Scientist: The target is histone-like DNA-binding protein: MTITKEKIAFMLNAELGFSKSLCEEVVNAVFTNILDIAKEQKLILKNFGSFEVKHKNSRPGINFHTKSQITIEPKNILRFVPSAKLKALINEND

The starting minibinder is: SSSAIENELEKIFAKKLGPEKGRLLGRGVFLMLKIIAKSAAEELGVKIDEDESDEEILLEALRKLYKKNPDDVFAALSDFFNQ

Predicted complex (target, then binder):
């Protein structure tokens, strides 16, 4: 199951005791500000991981129903990349 | 008491937005990471001990996700942030 922004806002309401409206604002502000920082350089959390933006350029694609070429629009993809220390911490030996 | 992850997030956001918004957004991101990881682990049938600190809950959830599905442990975090 994919967790949504709405579900996160609901759970933050339970954790913080803020109104649902304020929690929705917090969730949206989080997304906006992580993206704004990561566009300029990786947002690095020491010993945990980083948020980085990967830009996907416009490129040709094919609509298989019509056999026509289409343009796949450019987009920014936000990724969480775990640090080596985090991976070692969670990757226990047998 | 305080999480090193949360403190780092606070410092990053405070540099951009000032100390009050930095605290709010730093805690917001940290709690969202915890909630996403815990929810993903629970969906796989794993119980997480909620009597621990928020950082311990986050790390335990990530550890148990890795054991259940090591190829996708961080995909849930990435997917959430691309909504």
């Amino acid at each position: 199951m994919t967790i949504t922004k709405e579900k996160i806002a609901f759970m933050l309401n339970a954790e913080l005791g803020f109104s649902k409206s304020l929690c929705e604002e917090v969730v949206n502000a989080v997304f906006t500000n992580i993206l704004d920082i990561a566009k300029e350089q990786k947002l690095i959390l020491k010993n945990f991981g980083s948020f980085e933006v990967k830009h996907k350029n416009s490129r040709p694609g094919i609509n298989f129903h019509t056999k026509s070429q289409i343009t796949i629009e450019p987009k920014n993809i936000l990724r969480f990349v775990p640090s080596a220390k985090l991976k070692a911490l969670i990757n226990e030996n047998d | 008491s305080s999480s090193a992850i949360e403190n780092e997030l606070e410092k990053i956001f405070a540099k951009k937005l000032g100390p009050e918004k930095g605290r709010l957004l730093g805690r917001g991101v940290f709690l969202m990471l915890k909630i996403i990881a815990k929810s993903a682990a629970e969906e796989l049938g794993v119980k997480i001990d909620e009597d621990e600190s928020d950082e311990e809950i986050l790390l335990e959830a990530l550890r148990k996700l890795y054991k259940k599905n090591p190829d996708d442990v961080f995909a849930a975090l990435s997917d959430f942030f691309n909504q």

All structures and outcomes here are computed predictions, with no experimental confirmation.

The first candidate swaps binder E to D at position 8, F to L at 13 and F to L at 80. What happens?

Colleague: Computed binding goes down, so the start remains our template. D8 gains hydrogen bonds to target N47, and L80 keeps the old hydrophobic partners, but L13 largely lets go of target N33 and I37. No swap can be blamed individually.

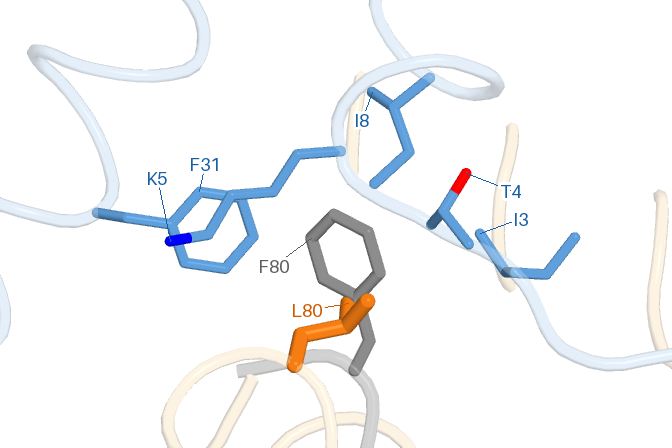
Binder F to L at 80 is shown near target I3, I8 and F31, with the old side chain gray, the new orange and target residues blue. Here and below, any dashes link polar atoms that lie close in one sampled model; only those that persist from model to model count as bonds in the text.

Scientist: What about L to Y at position 59, V to A at 73 and F to L at 80?

Colleague: The modelled interface improves, and this becomes the template. In helix 3, Y59 lies against target F48 and L86, where leucine met L89. Position 73 has no lasting target contact either way, and 80 keeps its partners. Aromatic packing may help, but the swaps aren't separated.

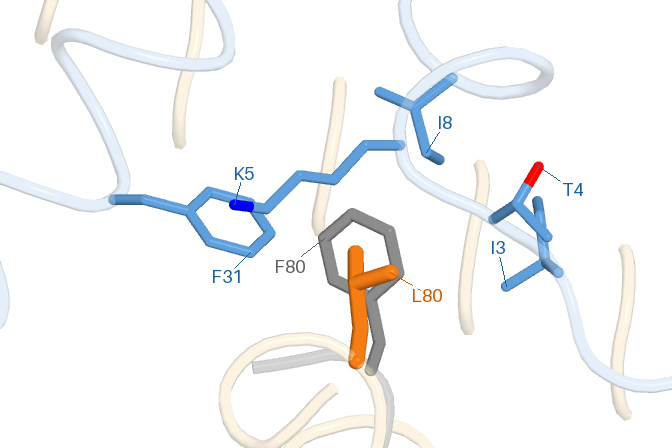
Binder F to L at 80 is shown beside target I3, I8 and F31.

Scientist: And L to I at position 80 alone?

Colleague: It is predicted to strengthen binding and is carried forward. This helix 4 residue still meets target I3, I8 and F31, and adds T4. Isoleucine branches nearer the backbone, which may fit this hydrophobic patch better.

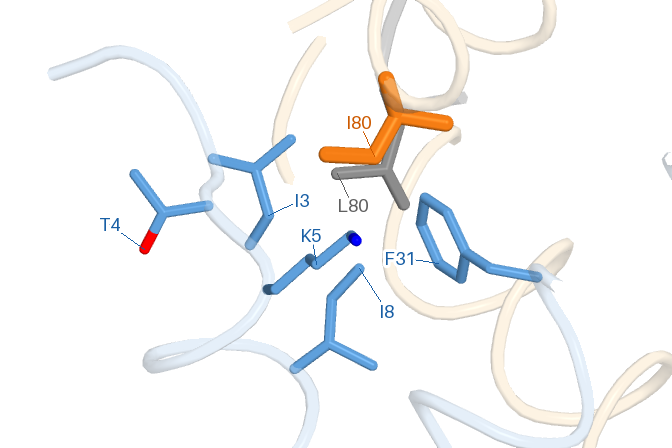
Binder L to I at 80 is shown with target I3, T4, I8 and F31.

Scientist: What does F to L at position 13 do by itself?

Colleague: Computed binding is about level, so the template stays. The helix 1 ring rests on target N33 and I37, which leucine only grazes. Binder L17 picks up target N33 and binder I12 reaches target L43, perhaps compensating.

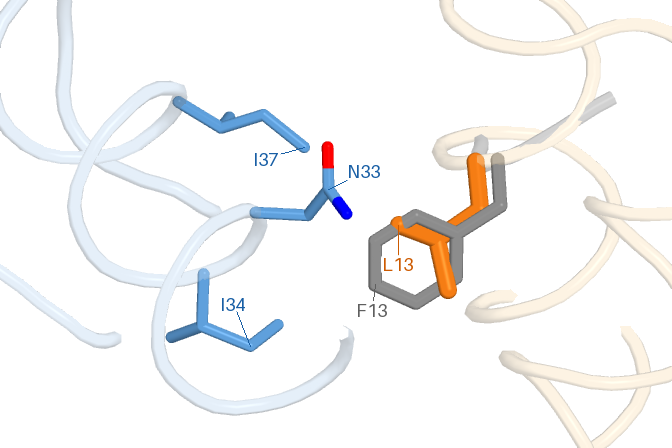
Binder F to L at 13 is shown near target N33, I34 and I37.

Scientist: How about F to Q at position 74?

Colleague: That candidate is expected to be a much weaker binder. The helix 4 phenylalanine nestles among target F80, P82, L86, K87 and I90. Glutamine trades all that for a hydrogen bond to the backbone of target F80, probably poor compensation for losing a buried ring.

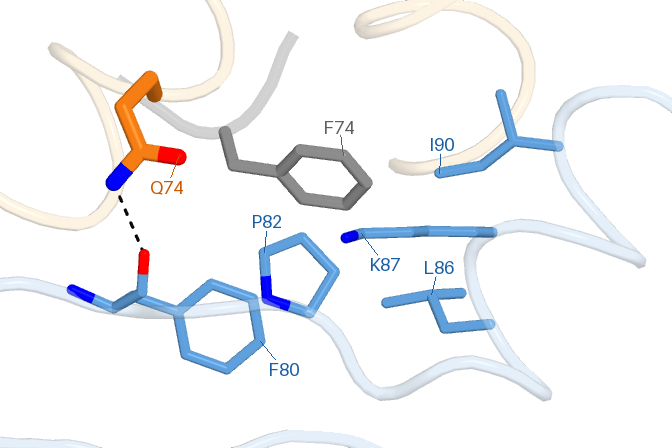
Binder F to Q at 74 is shown among target F80, P82, L86 and I90.

Scientist: And E to D at position 8 alone?

Colleague: The prediction hardly moves, and E8 stays. The shorter aspartate stops packing against target L45 and K46 but still hydrogen-bonds to the K46 backbone, suggesting that the extra length matters little.

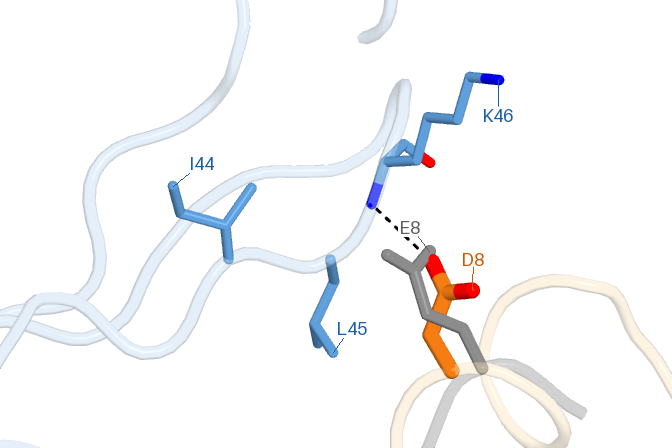
Binder E to D at 8 is shown beside target I44, L45 and K46.

Scientist: Suppose we swap L to G at position 17, D to T at 54 and Y to Q at 59?

Colleague: The combination is computed to be unfavorable. T54 removes a negative charge near target E15, but Q59 keeps only target L89, losing F48 and L86. G17 gives up a faint touch on target N33 and may loosen helix 1. Those costs plausibly outweigh any relief from repulsion.

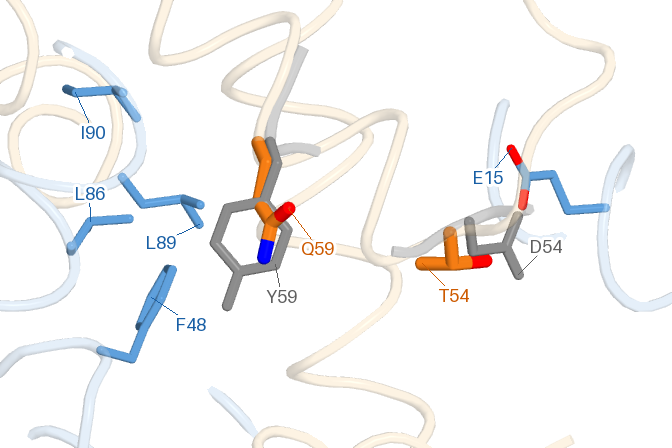
Binder Y to Q at 59 and D to T at 54 are shown with target E15, F48, L86 and L89.

Scientist: What of D to H at position 54, L to S at 77 and S to Q at 78?

Colleague: The modelled interface deteriorates sharply. H54 just brushes target E15, and Q78 preserves serine's contacts with target R79 and the F80 backbone. Small, polar S77 loses leucine's hold on target F80, a likely cause, though it isn't isolated.

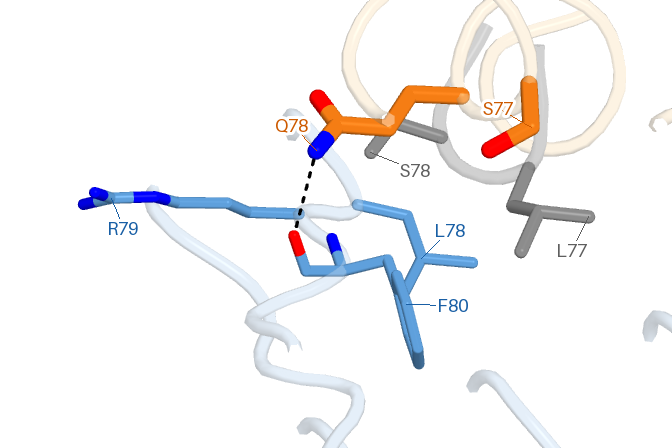
Binder S to Q at 78 and L to S at 77 are shown along target L78, R79 and F80.

Scientist: Next is I to T at position 12, L to M at 33 and Y to R at 66.

Colleague: Computed binding falls steeply, which the local contacts don't explain. T12 settles on target I37 and L43, previously just grazed. M33 adds target F51 to F48, and R66 adds a hydrogen bond to target N91 and a salt bridge to D94. Elsewhere, binder E8 and K16 lose polar links, which might contribute.

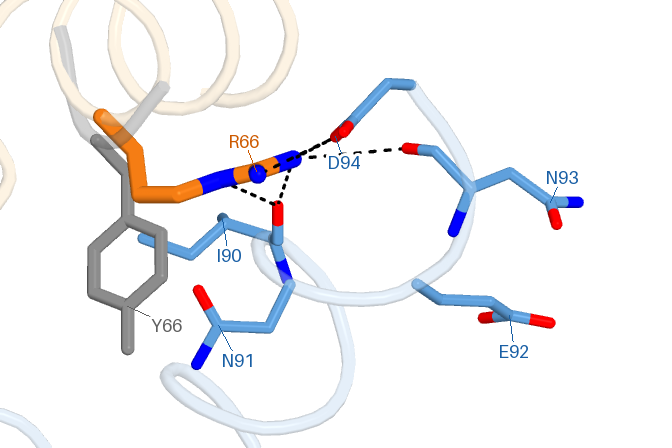
Binder Y to R at 66 is shown near target I90, N91 and D94.

Scientist: How does F to W at position 13 fare?

Colleague: It is predicted to weaken binding. Tryptophan keeps target N33 and I37, adds I34 and hydrogen-bonds to N33. However, binder K16 loses target N33, D36 and I37, so the bigger ring may displace a useful neighbor.

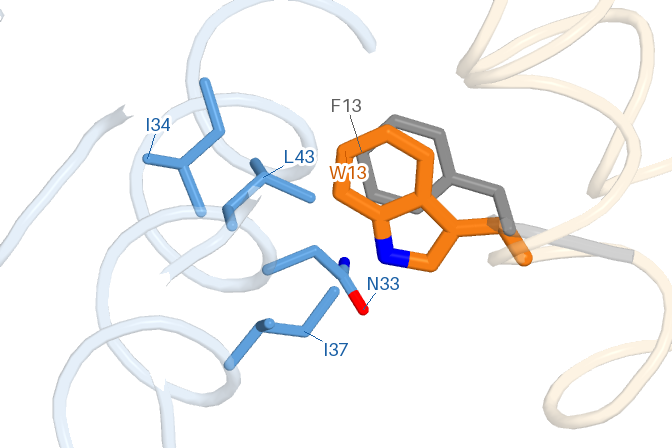
Binder F to W at 13 is shown with target N33, I34, I37 and L43.

Scientist: And I to S at position 12, K to S at 16 and L to I at 62?

Colleague: We expect a weaker binder. Position 12 stays in light contact. S16 still meets target I37 but lacks lysine's salt bridge to D36 and hydrogen bond to N33. I62 retains target F48 and I90 but loses L86. Lost charge pairing and looser packing could both matter.

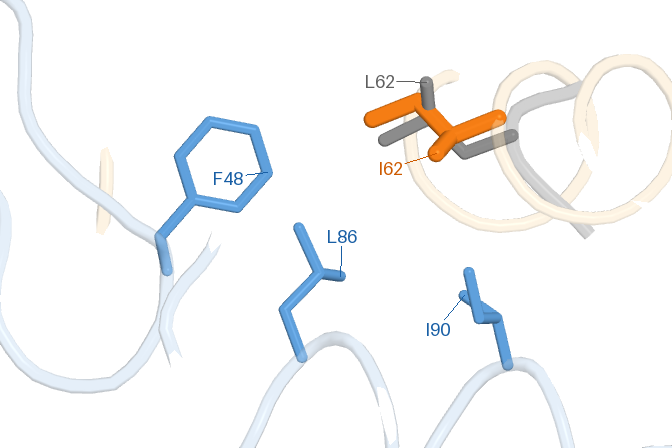
Binder L to I at 62 is shown beside target F48, L86 and I90.

Scientist: What follows from Y to L at position 59, K to P at 68 and I to L at 80?

Colleague: Together they are computed to be strongly unfavorable. Of tyrosine's target partners, L59 merely skims L86, while L80 loses target T4, reversing an earlier gain. Position 68 makes no stable target contact before or after, but proline may disrupt helix 3.

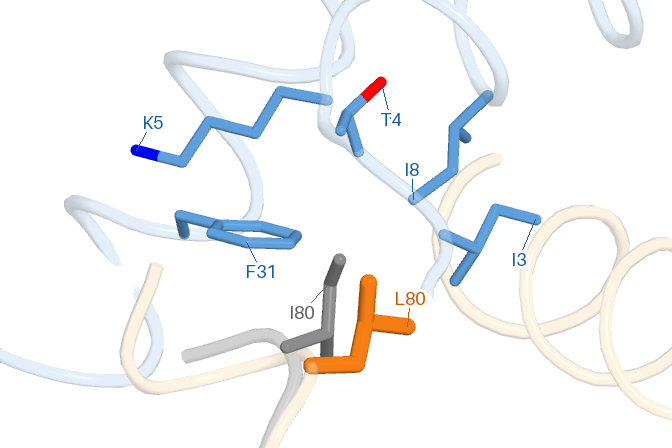
Binder I to L at 80 is shown among target I3, T4, I8 and F31.

Scientist: Consider I to M at position 35, K to H at 67 and F to Y at 81.

Colleague: Computed binding drops. M35 adds target E15 to M11 and L12, while H67 touches target D94 without lysine's salt bridge. Y81 keeps target F31, I34, F51 and L78, but brings a hydroxyl into oily surroundings. That or the lost bridge could be responsible.

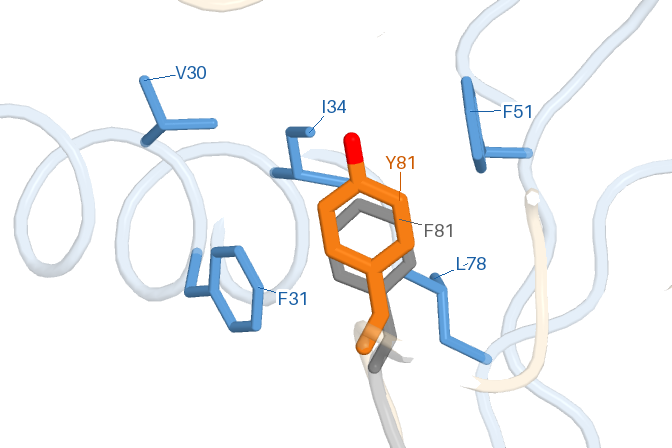
Binder F to Y at 81 is shown with target F31, I34, F51 and L78.

Scientist: What about F to L at position 13, V to A at 29 and Y to L at 59?

Colleague: This candidate is expected to be a stronger binder and becomes the template. Yet each smaller residue touches less: L13 grazes target N33 and I37, A29 keeps target V30 but loses I34, and L59 skims target F48 and L86. Binder I12 and K16 gain packing, so the helices may settle differently, but the contacts offer no clear explanation.

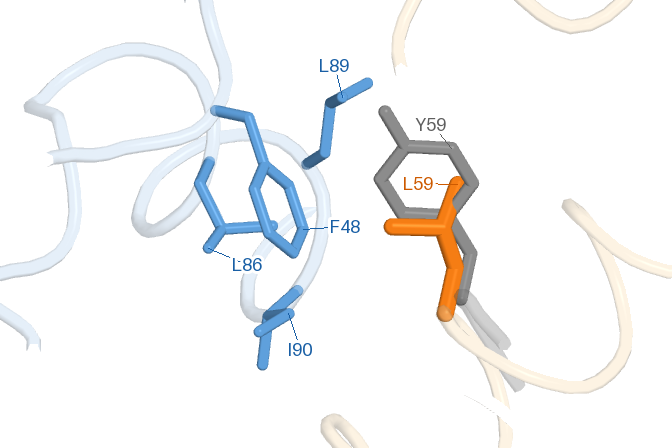
Binder Y to L at 59 is shown near target F48, L86 and L89.

Scientist: And L to E at position 9, I to V at 35 and E to V at 43?

Colleague: They are predicted to weaken binding greatly, and the binder can't be placed reliably. In the template, L9 covers target L45, I35 meets target M11 and L12, and E43 contacts target M1 and the T2 backbone. Putting charge against a leucine could be costly, but the new contacts are unknown.

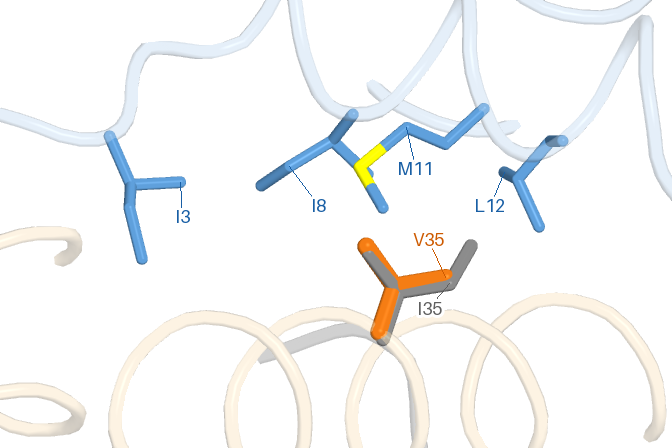
Binder I to V at 35 is shown with target I8, M11 and L12.

Scientist: What does I to E at position 5 do?

Colleague: The modelled interface deteriorates badly. Isoleucine lies against target F48, whereas glutamate only brushes K46 and N47. Binder E8 also loses its hydrogen bond to target K46. A charged group seems a poor substitute for hydrophobic cover on that ring.

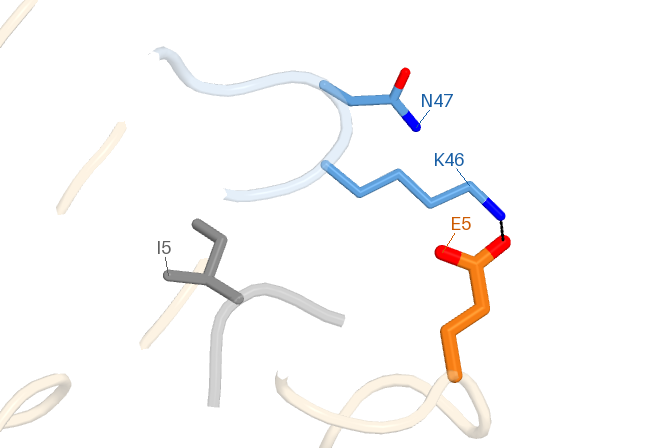
Binder I to E at 5 is shown near target K46 and N47, with the old binder laid onto the new pose.

Scientist: And S to Y at position 39?

Colleague: Computed binding is essentially unchanged, so serine stays. Both side chains reach target I3 from helix 2, and the ring finds no additional partner.

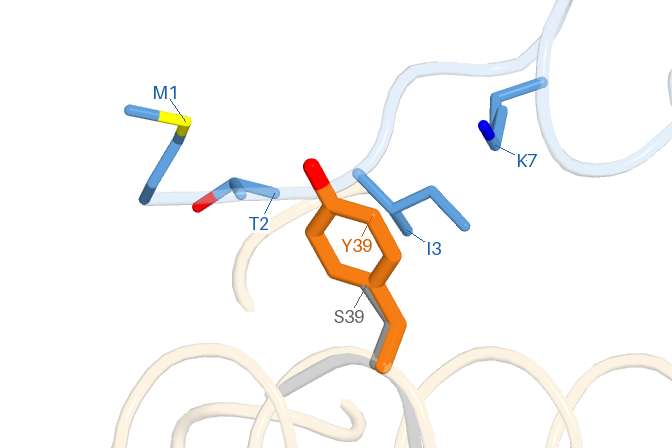
Binder S to Y at 39 is shown beside target M1, T2, I3 and K7.

Scientist: Which candidate is best overall?

Colleague: The current template, which differs from the start at L13, A29, A73 and I80 and is expected to be a much stronger binder: SSSAIENELEKILAKKLGPEKGRLLGRGAFLMLKIIAKSAAEELGVKIDEDESDEEILLEALRKLYKKNPDDAFAALSDIFNQ

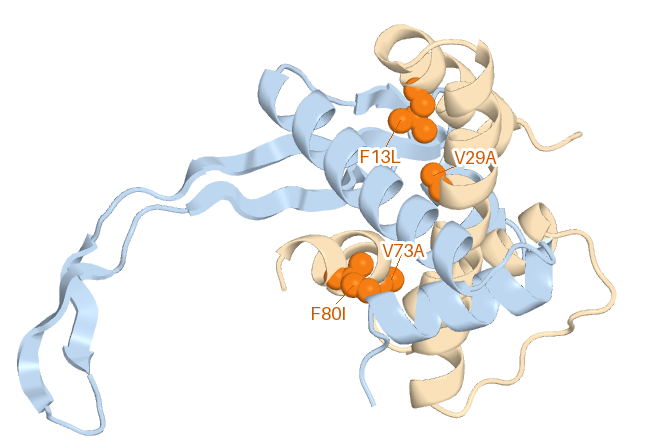
The final complex is shown with the target pale blue, the binder pale orange and side chains that differ from the start as orange spheres.

Scientist: So what does this target want from a binder?

Colleague: The predictions favor well-fitted hydrophobic side chains. Single swaps support binder F74 in the patch around target F80, P82 and I90, binder I5 against target F48, and isoleucine over leucine at binder 80, facing target I3, I8 and F31.

Less certainly, combined swaps favor keeping binder L9, I35, L62, L77 and F81 for packing, K16 opposite target D36, and the smaller L13, A29 and L59 as a set. Aspartate at 8 and tyrosine at 39 are tolerated.

The predictions argue against polar or charged replacements for hydrophobic anchors, tryptophan at 13 and, tentatively, proline or glycine within helices. Extra contacts alone don't guarantee a better modelled interface.